A phenylalanine on a helix near the amino terminus of CitT, a transcriptional regulatory protein from Halalkalibacterium halodurans, lay at the centre of the site covered by the starting nanobody. All structures and binding outcomes described here were predicted by a model, and none was measured.

The target sequence was: MTKLYKVLIIEDDFRVAQIQEQMVNDHPYFHVISTCRTGGEALDYLSEKAAALDLILLDVYIPDVKGLELLWAIREKFRDVDIMMVTAAKEVDTVQEALRGGIIDYLLKPVQKEVLHQRLDAYVQKRELFGERRQVSQEELDQLRQVQVRVQVGETPLPKGIDRLTLEKVVNALEEAETQGLTAMEGARLIGASRSTVRRYFEYLIHTKKAKAEVNYGDVGRPERRYFLC

The starting nanobody (VHH) was: EVQLVESGGGLVQPGGSLTLSCAASGFTFSRYALAWYRQAPGKKRELVAGITSGGTTFYMDSVKGRFTISRDNAKNSVYLQMNSLRAEDTAVYYCARFGPYGYRLDFDYWGQGTLVTVSS

Predicted complex (target, then binder):
């Protein structure tokens, strides 16, 4: 039985926080329970609520924090909460220092929803491997490493002709169209791809039950097919 | 058609209170963040308060503790409760929508604004 994992986001930018909250909350097994804007807010929240948390999404660039000082403060006081870095900080020294701090993952902004979800899936698999066990074998420890490798090489396959980056653009365009939907021509204009390319992606989304199509009778000429997210 | 309609502005004494409302239509309200911005004469528009689709609230420092943002997903509405109003809070207040993650997430829709005047 898969539990609902509780997430704290530490992010000072309102718009980035919205993006991360939605990406996490779109995952069936994760839920954001709070978002903090500063290191001080985060430490105050953790002092009262750390036992209710499973995972922290942490940015390096937080207004009242120098470097990785917040990571170290959390590690000193709240050792049972897992930390995933989600940040624009990409300097090798910073990445190496964070990795030595026992973080479970390091994601560079901008983070795509599918990448985050793959890493959250790996987190669930890791937690389930340990959750009912008192001891582990060497093979099980090696299995944890193989989960990370599989996620990093993109083991969620897409069919031929469907590129993950283009698929994300198509989904985003449909989200922005809301109740109006899009034709293949309108999608092609928005995404900068051919009409046939966009239609291929729309039909893939219909096949996987993430979109639907309706035929609208226009003023003159042939009916047009419009696409909507489910 | 996406619409955001603000109301509740007016003239109020220093120390007084107002509640601003923003009625939204034409989109799946529960999936979007909503925010209140304000623009005083001769100044740039600034973020006053925001509330994410998940209900997390953000405030500019000068209004923290005095203003409260809230949302009612059943009524497709977002509110700004403004207490202990000061002269520097005088501005046109705008309701704004920020889309879900994706292709274009900067300030994609705005209301027409409602004027708040705080003066003796």
């Amino acid at each position: 039985m898969t539990k609902l994992y509780k997430v704290l986001i530490i992010e000072d930018d309102f718009r980035v926080a919205q993006i991360q909250e939605q990406m996490v909350n779109d995952h069936p097994y994760f839920h954001v329970i709070s978002t903090c804007r500063t290191g001080g807010e985060a430490l105050d929240y953790l002092s009262e609520k750390a036992a209710a948390l499973d995972l922290i999404l942490l940015d390096v660039y937080i207004p009242d924090v120098k470097g990785l000082e917040l990571l170290w403060a959390i590690r000193e006081k709240f050792r049972d909460v897992d930390i995933m870095m989600v940040t624009a900080a990409k300097e090798v020294d910073t990445v190496q220092e964070a990795l030595r701090g026992g973080i479970i993952d390091y994601l560079l902004k901008p983070v795509q929803k599918e990448v985050l979800h793959q890493r959250l899936d790996a987190y669930v698999q890791k937690r389930e491997l340990f959750g009912e066990r008192r001891q582990v074998s060497q093979e099980e420890l090696d299995q944890l490493r193989q989960v990370q490798v599989r996620v990093q090489v993109g083991e969620t396959p897409l069919p031929k002709g469907i590129d993950r980056l283009t698929l994300e653009k198509v989904v985003n365009a449909l989200e922005e169209a809301e109740t109006q939907g899009l034709t293949a021509m309108e999608g092609a204009r928005l995404i900068g791809a051919s009409r046939s390319t966009v239609r291929r992606y729309f039909e893939y989304l219909i096949h996987t039950k993430k979109a639907k199509a309706e035929v609208n009778y226009g003023d003159v000429g042939r009916p047009e097919r419009r696409y909507f997210l489910c | 058609e996406v619409q955001l309609v603000e109301s509740g502005g007016g003239l109020v004494q220093p120390g007084g209170s107002l509640t601003l409302s923003c009625a939204a239509s034409g989109f799946t309200f529960s999936r979007y963040a909503l925010a209140w911005y304000r623009q005083a004469p001769g100044k740039k528009r600034e973020l006053v308060a925001g509330i994410t689709s998940g209900g997390t609230t953000f405030y500019m420092d000068s209004v923290k503790g005095r203003f409260t943002i809230s949302r009612d997903n059943a009524k497709n509405s977002v509110y700004l409760q403004m207490n202990s109003l000061r002269a520097e809070d005088t501005a046109v207040y705008y309701c704004a929508r920020f889309g879900p993650y994706g292709y274009r997430l900067d300030f994609d829709y705005w209301g027409q604004g409602t004027l708040v005047t705080v003066s003796s």

Residues were numbered sequentially along each chain, without an antibody scheme. The central phenylalanine, target F14, lay against binder A33, A35, T52 and F58, while CDR3 reached target R15, I19, Q22 and M23. Each variant was compared with the parent sequence, meaning the best design up to that point.

The first variant combined S53T, T56K and Y59E in CDR2. S53 had hydrogen-bonded to target Q18, T56 had bonded to target E21 and rested on T35, and Y59 had grazed target R37. Predicted affinity was far lower. The nanobody could not be placed reliably, possibly because these short polar contacts were disturbed, although no single substitution could be blamed.

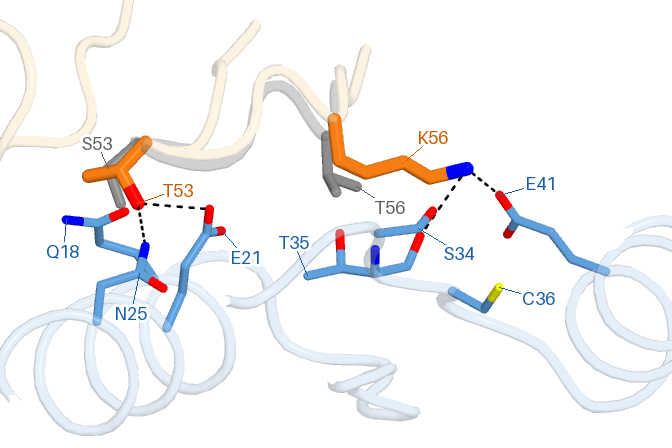
T56K and S53T near target Q18, E21 and T35, with old side chains in gray, new ones in orange and target residues in blue. Only one of the repeated predictions is pictured each time, with dashes for its possible hydrogen bonds; only those that persist from model to model count as bonds in the text.

G50E, I51W and T52Y replaced two residues that lightly touched target F14 and a threonine that met target F14, Q18 and E21, hydrogen-bonding to the last. The modelled interaction became much weaker. No dependable arrangement emerged, and three larger side chains may have crowded the helix.

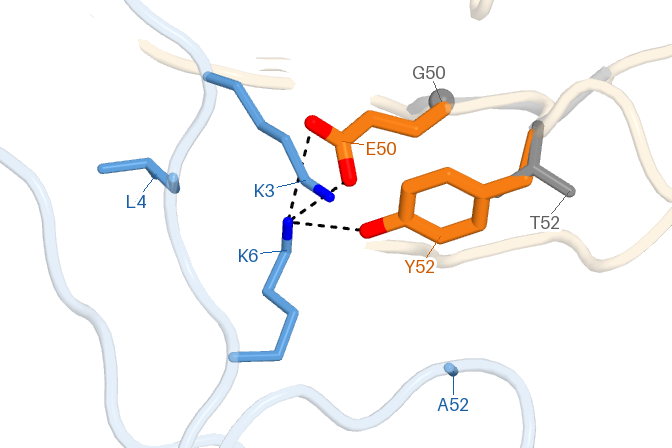
T52Y and G50E, with target K3, L4, K6 and A52.

In CDR3, G102D, Y103F and R104S were made together. G102 had lacked a steady partner, while Y103 and R104 had only brushed target N172 and E176, respectively. Computed binding went up sharply, and this variant became the parent sequence. F103 now nestled against target I19, V111 and Q112, D102 grazed I19, and S104 made no lasting contact. Binder S53 and P100 also gained contacts with target Q22. Seating a nonpolar ring on a largely hydrophobic patch plausibly helped, though its effect was not isolated.

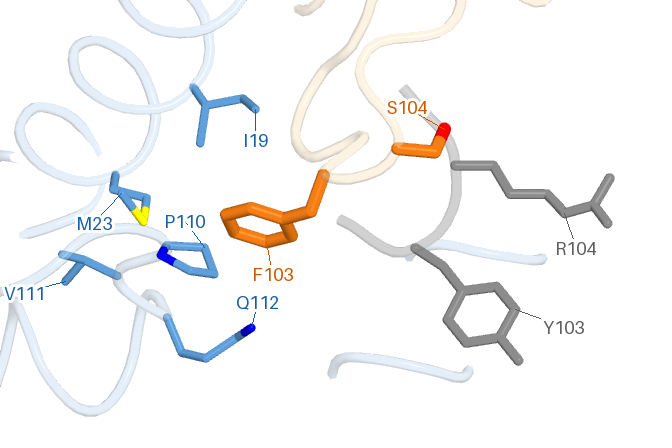
Y103F and R104S, with target I19, V111 and Q112.

The next variant paired I51W, at the edge of target F14, with L105V, where leucine had lain against target R15 and made a backbone hydrogen bond to it. Predicted affinity was lower. The nanobody shifted, V105 lost steady contact, and W51 still only skimmed target F14. The shorter valine may have been unable to reach the helix, although the bulky tryptophan could also have driven the shift.

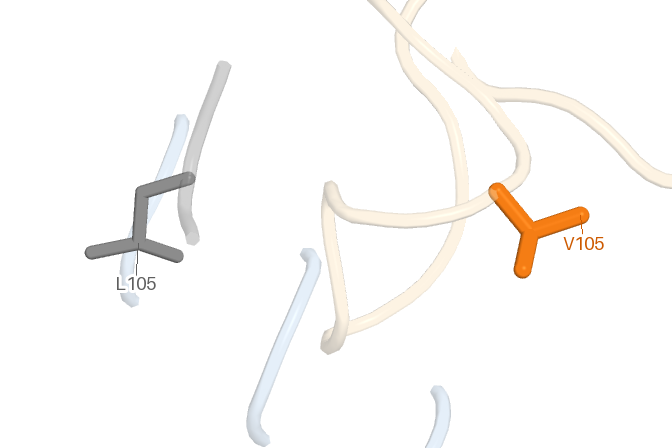
L105V, with no target residue near enough to be drawn.

F58R, D102S and F103Y altered two loops. F58 had covered target D12, D13, F14, A17 and R37, while D102 grazed target I19 and F103 occupied the patch around it. Computed binding went down steeply, leaving no credible pose. One plausible cause was the exchange of a broad aromatic contact for a positive charge beside target R37.

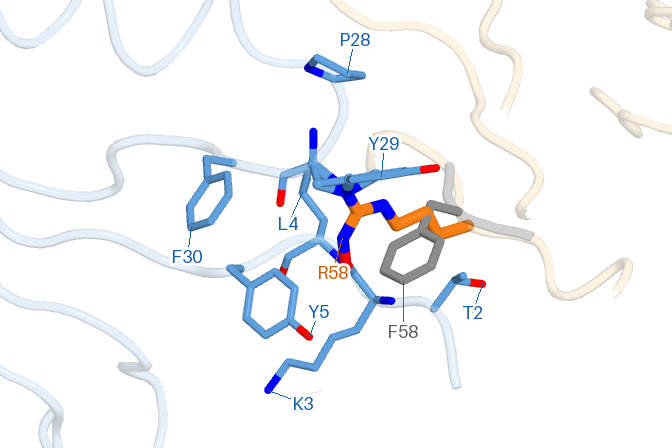
F58R, with target residues including Y5, P28, Y29 and F30.

D102S and F103Y were then combined with P100K, which replaced a proline resting on target Q22. The modelled interaction weakened. K100 reached target E175, S102 grazed target I19, and Y103 lay on target M23, having left the I19 and V111 patch. That patch may have disfavored the tyrosine hydroxyl, and losing proline may have loosened the loop.

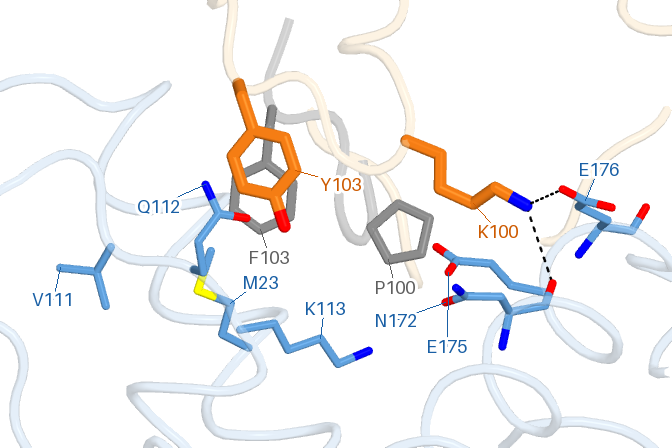
F103Y and P100K, with target M23, V111 and E175.

Another variant joined D102S to F103W, again replacing the aspartate near target I19 and the ring on target I19, V111 and Q112. Predicted affinity was slightly higher, and both substitutions were carried forward. W103 spread across target V16, I19, K109, P110 and V111 and hydrogen-bonded to the V111 backbone, whereas S102 remained peripheral. The indole, with its larger surface and NH donor, seemed the likelier contributor.

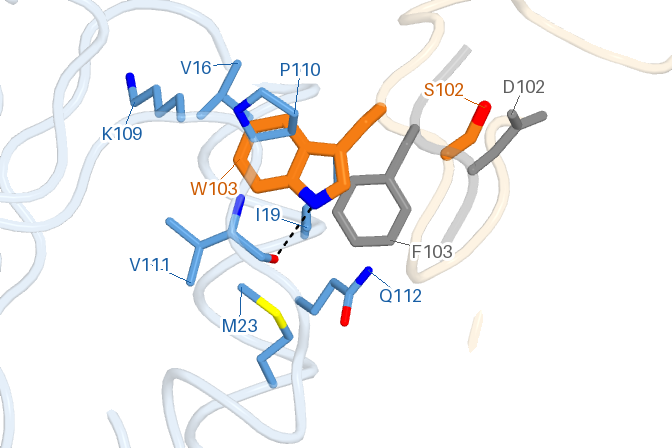
F103W and D102S, with target V16, I19, K109, P110 and V111.

R31N and G99L followed. In CDR1, R31 had formed a salt bridge with target D26 and a backbone hydrogen bond to target Q18, which G99 touched lightly. Computed binding was essentially unchanged, and the parent sequence was retained. N31 only brushed target Q18 and Q22, and L99 found no steady partner. The contacts did not explain why these losses cost so little.

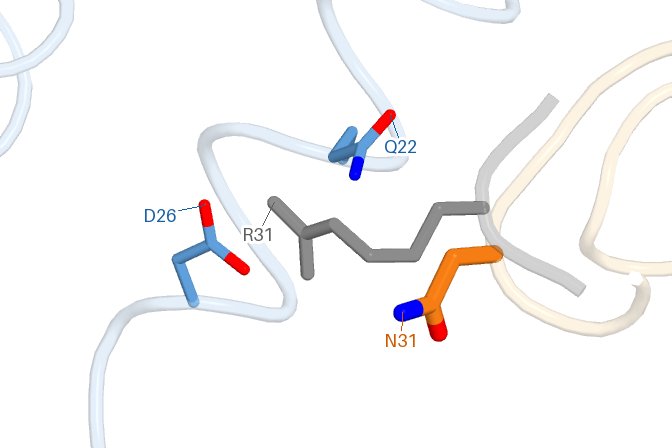
R31N, with target Q22 and D26.

M60A, S104T and L105F changed two residues without steady target contacts and the leucine lying on target R15 and V16. The result was a weaker modelled interaction. F105 reached target I19 as well but lacked the leucine's backbone hydrogen bond to R15, suggesting that the rigid ring fitted less well despite its wider coverage.

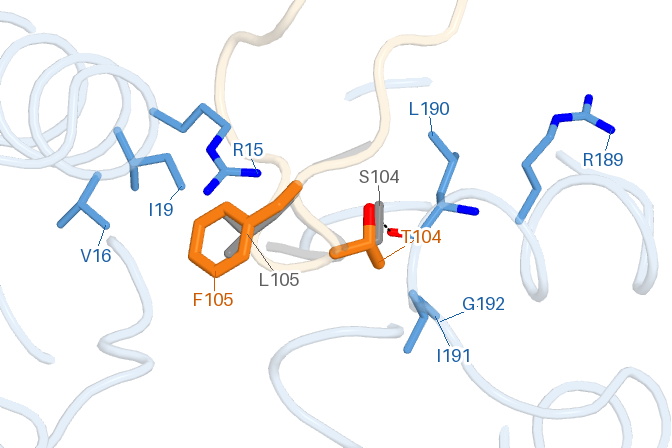
L105F and S104T, with target R15, V16 and I19.

The framework substitution M60A was also paired with T56I, at the threonine that bonded to target E21 and rested on T35. Predicted affinity fell. A60 made no steady contact, and I56 still met target T35 but had no hydroxyl to offer E21. Losing that side-chain bond was the probable cost, even though the backbone of binder G54 gained one to the same glutamate.

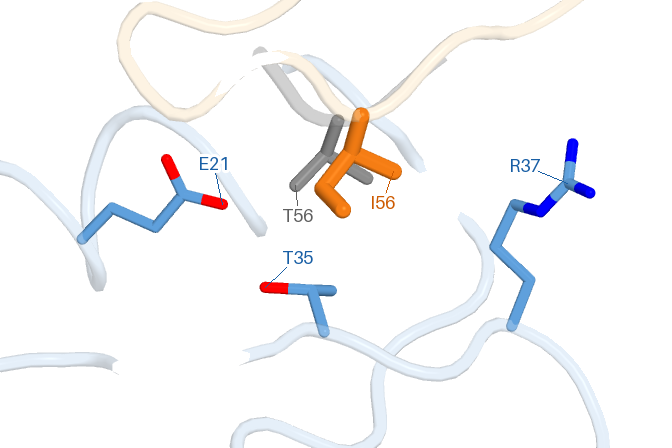
T56I, with target E21, T35 and R37.

M60A and S104T next accompanied S102K. Of the three old residues, only S102 had touched the target, lightly at I19. Computed binding went up slightly, making this the parent sequence. The contacts were essentially the same and offered no explanation. The result did suggest that L105F and T56I had caused the two preceding declines.

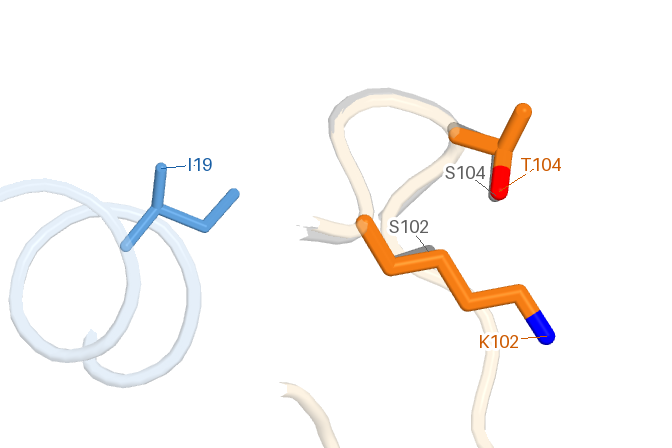
S102K and S104T, with target I19.

F58Y, K102E and T104Q were then introduced. F58 had lain on target F14, A17 and R37, K102 had skimmed target I19, and T104 had no steady partner. The modelled interaction was much weaker. Y58 hydrogen-bonded to the backbone of target E11 and covered D12, D13, F14 and R37, while E102 and Q104 stayed peripheral. Binder T56 lost its bond to target E21 and binder Y101 its contact with target M23, which may have contributed.

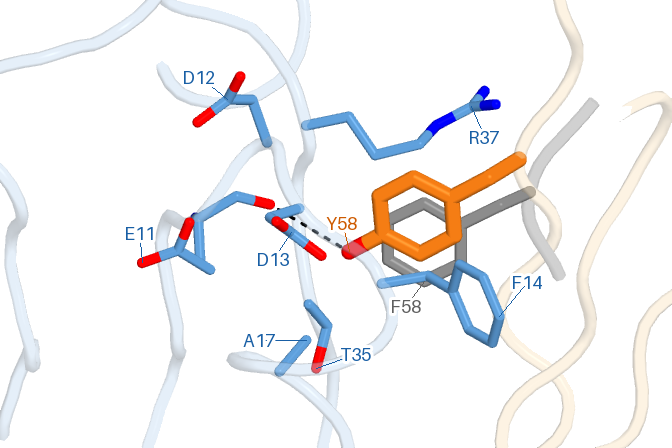
F58Y, with target E11, D12, D13, F14 and R37.

The same phenylalanine was replaced in a variant combining F58Y with D108Q, at a CDR3 aspartate that had no steady target contact. Predicted affinity was far lower, and no reliable pose was found. D108 may have supported the shape of the loop, but the contacts could not establish this.

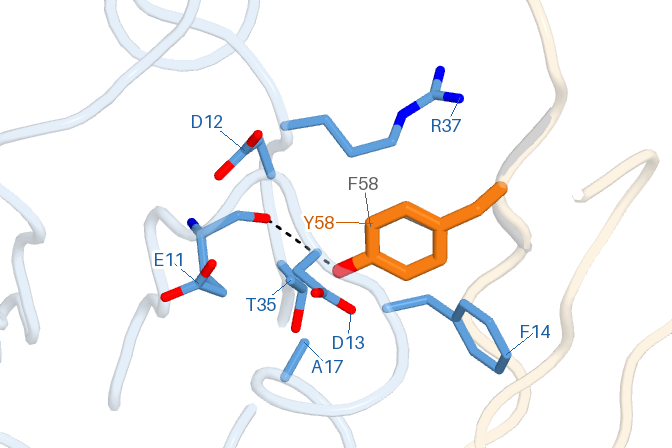
F58Y, with target F14, A17, T35 and R37.

F58Y and T104Q were also tested with K102T, replacing the lysine at the edge of target I19. Computed binding stayed about level, and the parent sequence was kept. Y58 again bonded to the target E11 backbone, T102 grazed target I19, and Q104 had no steady partner. This variant differed from the K102E variant only at position 102, implicating glutamate in that decline. Charge alone was an uncertain explanation, since aspartate had occupied the position in an earlier improvement.

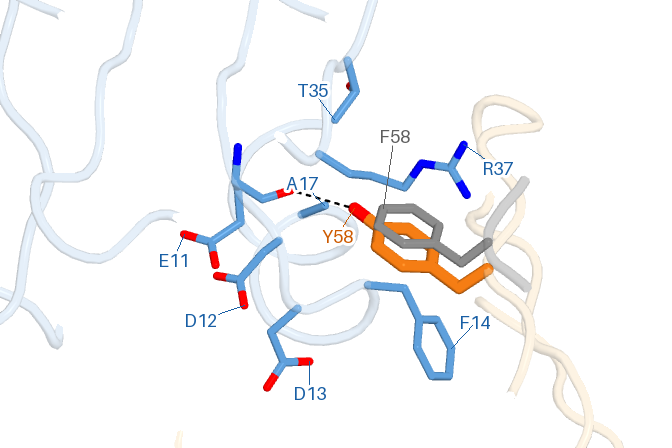
F58Y, with target E11, F14, A17 and R37.

The best design overall carried M60A, G102K, Y103W and R104T relative to the start. Its predicted affinity was far higher, although its interface was modelled with only moderate confidence.

Its sequence was: EVQLVESGGGLVQPGGSLTLSCAASGFTFSRYALAWYRQAPGKKRELVAGITSGGTTFYADSVKGRFTISRDNAKNSVYLQMNSLRAEDTAVYYCARFGPYKWTLDFDYWGQGTLVTVSS

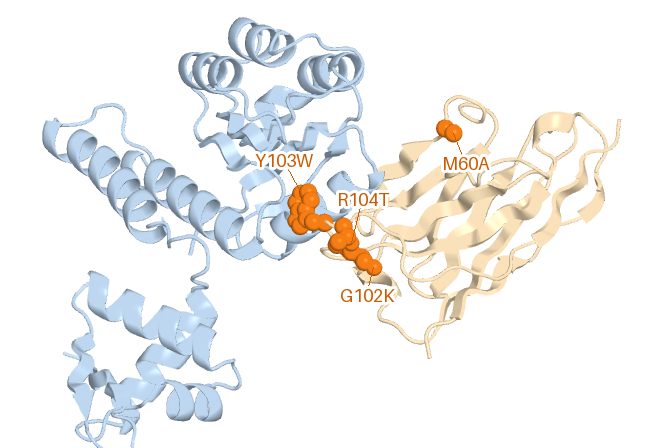
The final complex, with the target in pale blue, the binder in pale orange and side chains that differ from the start as orange spheres.

Taken together, the predictions favored a binder that enclosed target F14 with small residues at 33 and 35 and aromatic rings at 58 and 107. Phenylalanine suited position 58, where tyrosine was tolerated in one combination. They also favored keeping short hydroxyl-bearing side chains at binder 52, 53 and 56 to hydrogen-bond with target Q18, E21 and Q22. In CDR3, the preferred designs placed phenylalanine or tryptophan at 103 on the target I19 and V111 patch, with leucine at 105 against target R15 and V16. Binder F98 and Y101 also lined the helix but were never varied. The changes to avoid, mostly inferred from combined substitutions, were added bulk at binder 50 to 52, loss of the hydroxyl at 56, arginine at 58, glutamate at 102, tyrosine at 103, and replacement of P100, L105 or D108.